# An antibody Fv against a HicB-like antitoxin

The starting design was an antibody Fv modelled against the strands and an adjoining helix of its target, a HicB-like antitoxin domain-containing protein from Methanomicrobia.

Target sequence: MKYKVVISKGKDGWYVVECPSIPGCVSQGKNFEEALENIKDAIQGCLAVLNEKIEIKGEEKLMEVAV

Starting design: VH: EVQLVESGGGLVQPGGSLRLSCAASGFTFSSAVMNWVRQAPGKGLEWVGEISPSHASGTTHYAESVKGRFTISRDDSKNSLYLQMNSLKTEDTAVYYCARKPEILLGDDDEPPDNGPWGQGTTVTVSS VL: DIVMTQTPLSLSVTPGQPASISCKSSQSFNSEYLLLLINWVLQKPGQSPQRLIYEVSNRFSGVPDRFSGSGSGTDFTLKISRVEAEDVGVYYCMQTLDNTTFGQGTKLEIK

Co-folded model of the target and the binder:
Amino acid sequence: MKYKVVISKGKDGWYVVECPSIPGCVSQGKNFEEALENIKDAIQGCLAVLNEKIEIKGEEKLMEVAV
Amino acid sequence: EVQLVESGGGLVQPGGSLRLSCAASGFTFSSAVMNWVRQAPGKGLEWVGEISPSHASGTTHYAESVKGRFTISRDDSKNSLYLQMNSLKTEDTAVYYCARKPEILLGDDDEPPDNGPWGQGTTVTVSS
Amino acid sequence: DIVMTQTPLSLSVTPGQPASISCKSSQSFNSEYLLLLINWVLQKPGQSPQRLIYEVSNRFSGVPDRFSGSGSGTDFTLKISRVEAEDVGVYYCMQTLDNTTFGQGTKLEIK
């Protein structure tokens, strides 16, 4: 599974990471590696919430949380 | 297709001000980190600054050489990036480019990023 | 800021011969995550910069396979296996971990 993310440096020197394809999917970390690990967790969490709210059709892939 | 078009360059005297614009199309501008990069005549590339997406805090960062004199802003409703340049010096003479900050690809997919081209640049000349 | 130092600053190559450009960073990029932040761009004469390599070693779309990138830690290399006339220009390495910085550029000429 592939996601494009955008990283920027926020105030106070923390890194902010966003997944633009998933609205509201944002994370931060005190260094780049932490911010990247946190956005991976945020993506999984955001997808799980969206999948619970989406009516599932037979031909749509429900990606049960196997990221 | 991704396009970036800079405008607003010109001739200005030292101490003057100028506002550059960059019109974006072909991508979700509001989610991109945007850069200004300049190139003095016969010199290499110099990063000027960046602005984060508005919903990621909208923070700006600047090269030390321009801090306090230049301001980056964005208008997501117009897909536009701006550079306000104040207290201009002769060493600010350059071609100014806008560009997307490279995206980071997470996962094992082989699809390359499509960050799009840099803009064509707009020329700022600061001289007496 | 992280300083990127390129060598050589100028390179004159016979067509069909290989070329190699070195880029050294003042800070180590020691993890698989940090390597995601190393890029190369090319500026052909009279043109704006164009994207060449992302994540140390991956070619952007449309970049010929004679271009390859490698490296880790503080040492990064761009290689051209067989230089062609269209490859003339100035090559810059860049990093995006903190404030973006570029190398000084390496001018490639045909001899």

All structures and changes in binding described here were computed from predicted complexes, not measured. Residues are numbered sequentially along each chain, not by an antibody scheme.

CDR-H3 ran alongside a target strand, where heavy Ile104 and Leu106 formed backbone hydrogen bonds with target Val5 and Tyr3, respectively. In CDR-H2, heavy His55 hydrogen-bonded to target Glu18. Light Tyr33 lay along the helix, while light Leu37 and Leu97 rested against target Phe32. Each round was compared with the parent, the best design up to that point.

## The heavy chain on the target's strands

In round 1, heavy T59S ranked about level with the parent and was not kept. Thr59, in CDR-H2, had only grazed target Lys9, Gly10 and Lys11. The smaller serine hydrogen-bonded to the backbone of target Lys9 and sat against Gly10, but these contacts brought no clear predicted benefit.

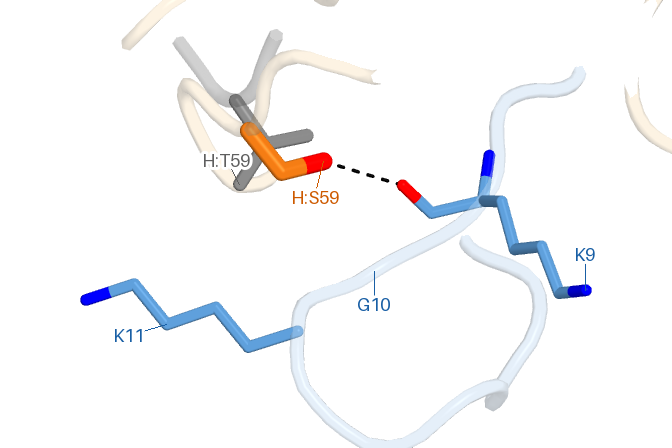
Heavy T59S near target Lys9, Gly10 and Lys11, with the old side chain gray, the new one orange and target residues blue. Each close-up shows one of several predicted models, with close polar atoms joined by dashes; the text follows the consensus of the predictions, so the two can differ.

Round 2 tried heavy E111Y, which left predicted affinity essentially unchanged, so the parent stayed. The CDR-H3 glutamate had scarcely reached target Lys2, whereas tyrosine leaned on it. The added contact may have been offset by losing a negative charge near the lysine.

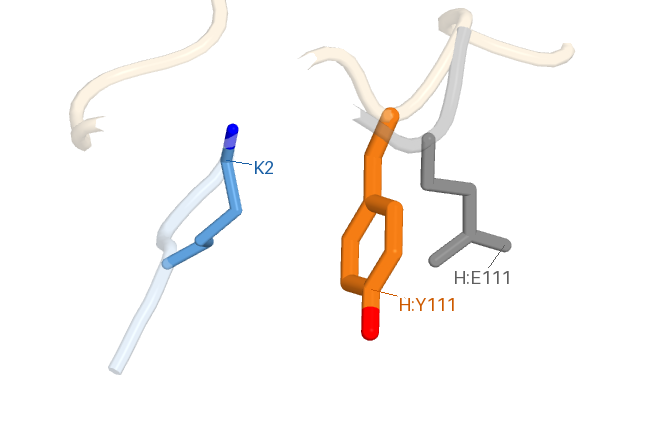
Heavy E111Y beside target Lys2.

With heavy H55F in round 3, predicted binding was far stronger, and this variant became the parent. Histidine had touched and hydrogen-bonded to target Glu18. Phenylalanine gave up that bond but spread across target Val6, Val16, Val17 and Glu18. Covering this valine-rich surface with a nonpolar ring probably outweighed both the lost bond and the packing lost elsewhere, including that of heavy Val33 on target Val6.

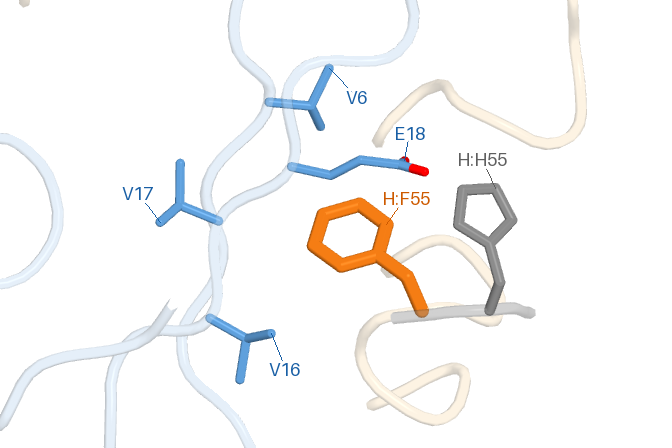
Heavy H55F with target Val6, Val16, Val17 and Glu18.

Heavy F55D, in round 4, was strongly disfavored by the calculation. Aspartate lost the ring's contacts with the target valines and placed a negative charge near target Glu18. Poorer burial and repulsion were the likely costs, and a new hydrogen bond from heavy Lys101 to the backbone of target Ile7 did not make up for them. Heavy Phe55 stayed.

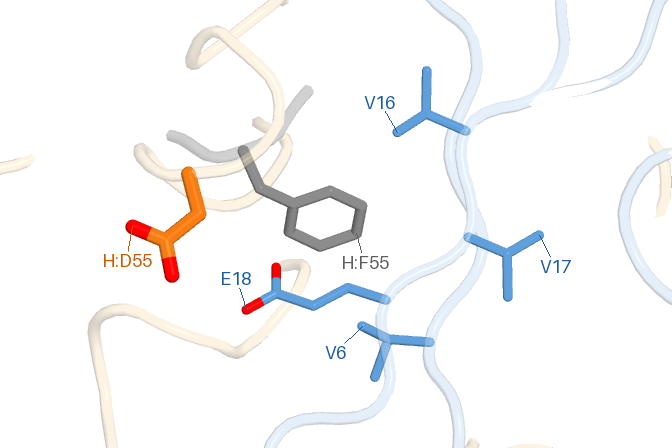
Heavy F55D with target Val6, Val16, Val17 and Glu18.

## The light-chain loops and CDR-H3

Round 5 combined heavy G107D with light Y33F, ranked worse and was set aside. Heavy Gly107 had been marginal to target Met1 and Lys2, while aspartate contacted both and hydrogen-bonded to the Lys2 backbone. Light Phe33 preserved the ring's packing along the helix but, lacking a hydroxyl, lost the hydrogen bonds to target Glu37 and Lys40. That loss was a plausible cause, although neither replacement was tested alone.

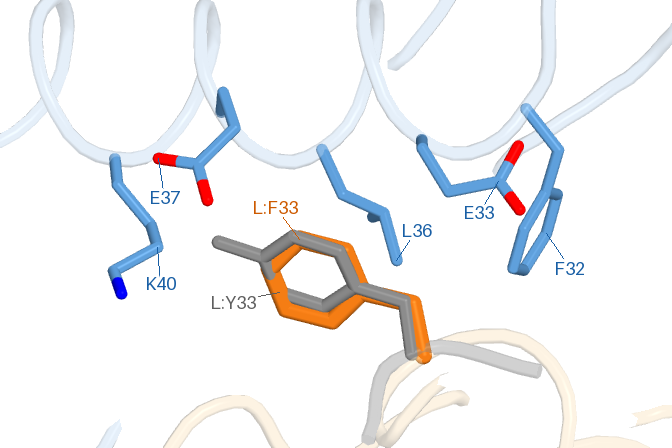
Light Y33F with target Phe32, Glu33, Leu36, Glu37 and Lys40.

Light L37K and light L97M came together in round 6, and predicted affinity fell sharply. Both leucines had rested on target Phe32. The variant could not be placed reliably, so no new contacts could explain the result. A charged lysine would generally suit an aromatic patch poorly, but its effect could not be separated from the methionine's. Both leucines were retained.

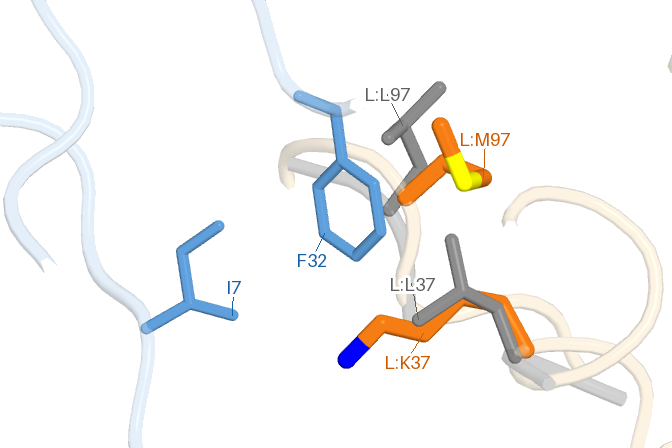
Light L37K and L97M with target Ile7 and Phe32.

In round 7, light D98Q was predicted to be highly damaging and was dropped. Asp98, in CDR-L3, had hydrogen-bonded to target Tyr15, whereas glutamine only brushed target Tyr15 and Lys9. The short carboxylate probably offered a bonding geometry, and a charge complementary to the lysine, that the longer neutral amide could not match.

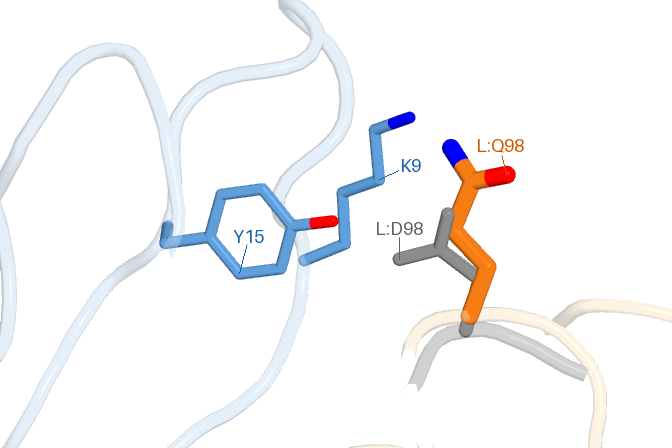
Light D98Q beside target Lys9 and Tyr15.

Round 8 paired heavy L106Y with light L97E and ranked far worse, leaving the parent in place. Heavy Leu106 had bonded to the backbone of target Tyr3 and lain against Val5, and light Leu97 had contacted target Phe32. The modelled arrangement of the new residues was too uncertain to interpret. Extra bulk at the strand or a charge beside the aromatic ring could have been responsible.

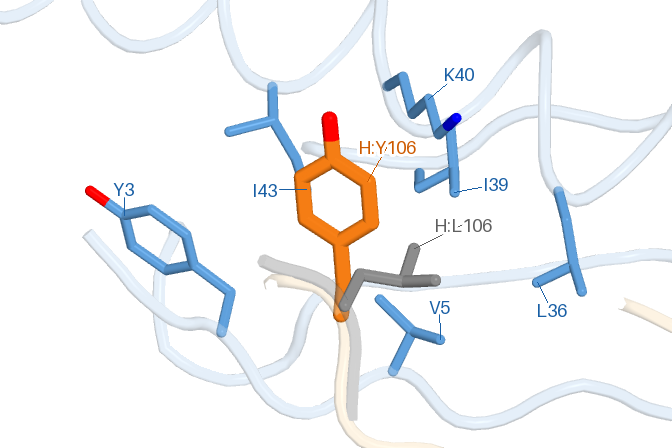
Heavy L106Y with target Tyr3, Val5, Leu36, Ile39, Lys40 and Ile43.

## CDR-H2 and the flank of CDR-H3

Heavy F55Y, in round 9, made predicted binding much weaker and was not kept. Although it added only a hydroxyl, tyrosine hydrogen-bonded to and rested on target Glu18 while losing the contacts with target Val6, Val16 and Val17. This resembled the original histidine. Taken together, the variants at this position suggested that aromatic character was not enough, and that a wholly nonpolar ring settled better on the valines.

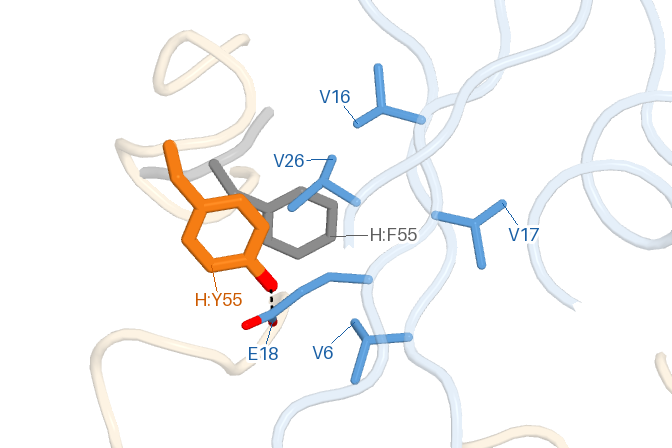
Heavy F55Y with target Val6, Val16, Val17, Glu18 and Val26.

Round 10 introduced heavy D110E, which was predicted to be tolerated without advantage, so the parent stood. Both acidic side chains made only glancing contact with target Lys2. An extra methylene apparently mattered little at this edge of the interface.

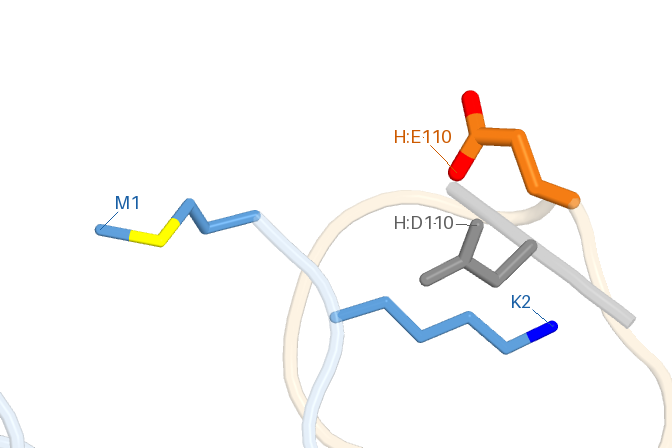
Heavy D110E near target Met1 and Lys2.

After heavy P113M in round 11, predicted affinity rose, and the replacement was carried forward. Proline had hardly met target Lys4, but methionine lay against it. Lysine has a long hydrocarbon stem beneath its charged tip, which a flexible nonpolar side chain could plausibly cover. Removing proline may also have let CDR-H3 adjust.

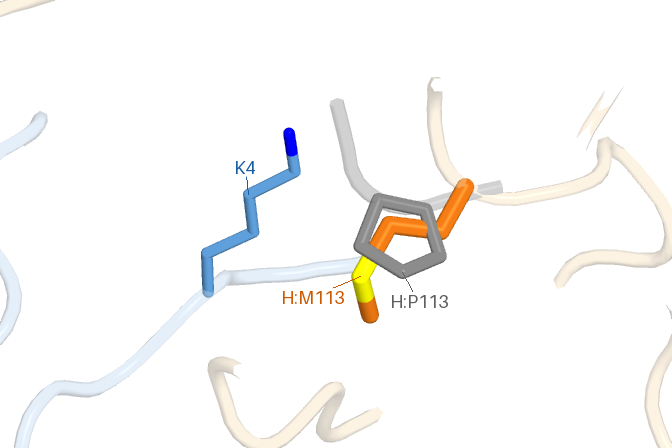
Heavy P113M beside target Lys4.

Heavy S52A and heavy G58Y, joined in round 12, were favored by the calculation and entered the parent. Alanine, like serine, only skimmed target Ser8, and neither glycine nor tyrosine at heavy position 58 held a steady target contact. Elsewhere, heavy Ile104 lost contact with target Leu36. The contacts did not explain the gain, and neither CDR-H2 replacement could be credited alone.

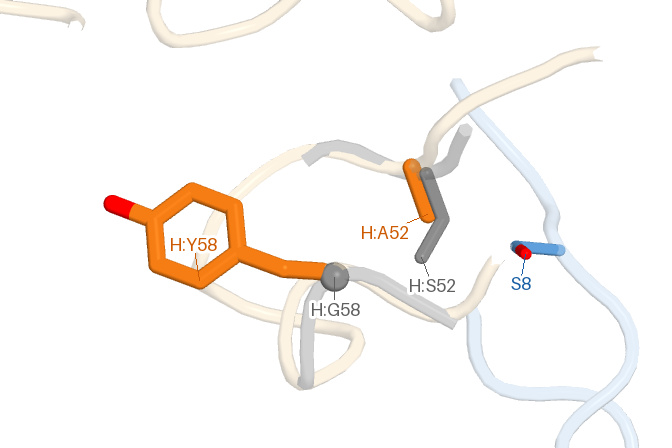
Heavy S52A and G58Y with target Ser8.

## Around the target's helix

In round 13, heavy L106E was disfavored by the calculation and discarded. Glutamate kept the backbone bond to target Tyr3 and the contact with Val5, and also reached target Lys40, though without a salt bridge. Holding a carboxylate near a nonpolar valine probably cost more in lost hydration than the added contact returned.

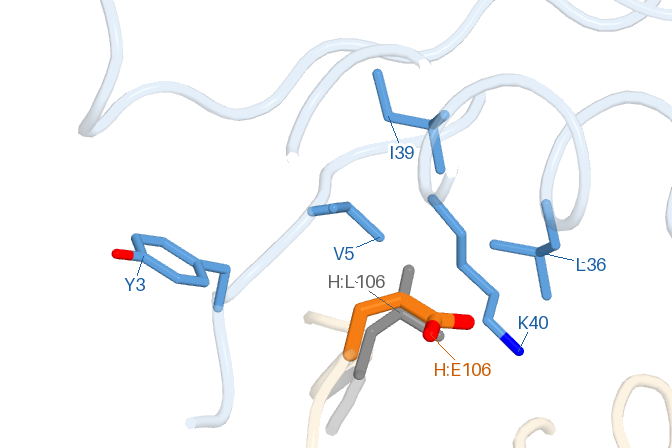
Heavy L106E with target Tyr3, Val5, Leu36, Ile39 and Lys40.

Light L34I weakened predicted binding in round 14, so leucine stayed. This CDR-L1 leucine had touched target Phe32 and Glu33, while isoleucine reached only Glu33. The salt bridge between heavy Glu103 and target Lys4 also disappeared. Since the two side chains are isomers, shape was the likely issue, with isoleucine branching closer to the backbone.

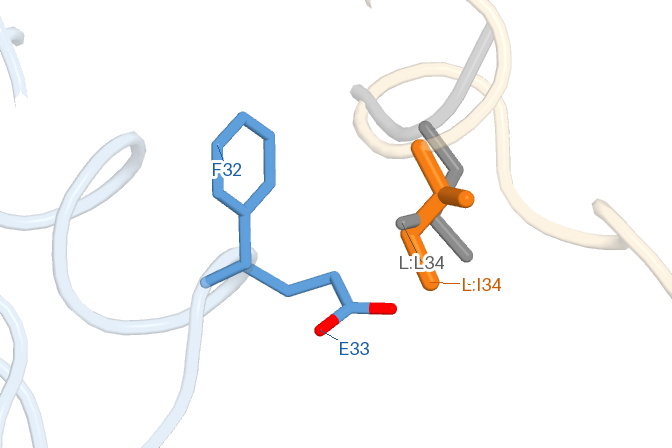
Light L34I beside target Phe32 and Glu33.

Round 15 combined heavy P53G and light Y33D, which ranked worse and were not adopted. Glycine lost the proline's contact with target Val6. Light Asp33 still touched target Phe32, Glu33 and Leu36, but traded the tyrosine's hydrogen bonds for a salt bridge to target Lys40 and a like charge near Glu37. Light Leu34 also lost target Phe32, and heavy Glu103 lost its salt bridge, although other heavy-chain contacts formed. Repulsion, lost packing or a looser CDR-H2 could each have contributed.

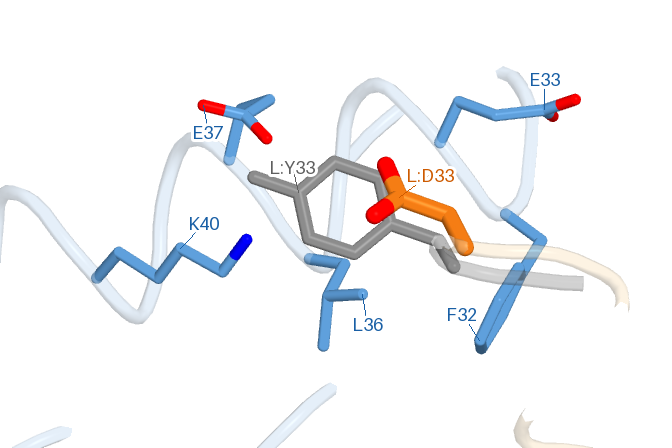
Light Y33D with target Phe32, Glu33, Leu36, Glu37 and Lys40.

## The interface as a whole

The best design was the parent from round 12, carrying heavy S52A, H55F, G58Y and P113M. It ranked far better than the start, and its interface was predicted with moderate confidence.

Final design: VH: EVQLVESGGGLVQPGGSLRLSCAASGFTFSSAVMNWVRQAPGKGLEWVGEIAPSFASYTTHYAESVKGRFTISRDDSKNSLYLQMNSLKTEDTAVYYCARKPEILLGDDDEPMDNGPWGQGTTVTVSS VL: DIVMTQTPLSLSVTPGQPASISCKSSQSFNSEYLLLLINWVLQKPGQSPQRLIYEVSNRFSGVPDRFSGSGSGTDFTLKISRVEAEDVGVYYCMQTLDNTTFGQGTKLEIK

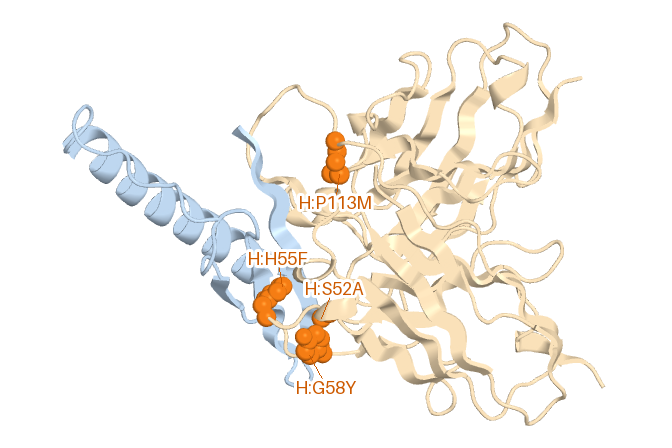
The whole final complex, with the target pale blue, the binder pale orange and side chains that differ from the start as orange spheres.

On the strands, the predictions favored phenylalanine at heavy 55 over the target's valine patch, and methionine at heavy 113 against target Lys4. Heavy Ile104 and Leu106 supplied the backbone pairing, with leucine preferred to glutamate at 106. Heavy Ala52 and Tyr58 were supported only as a pair.

In the light chain, the predictions favored aspartate at 98 beside target Lys9 and Tyr15, and leucine at 34 against target Phe32. Paired replacements also suggested keeping light Leu37 and Leu97 on that ring, and light Tyr33 bonded to target Glu37 and Lys40. The calculations argued against polar groups on the valine patch, acidic side chains close to the target's glutamates, and even small changes of shape that gave up contact with target Phe32.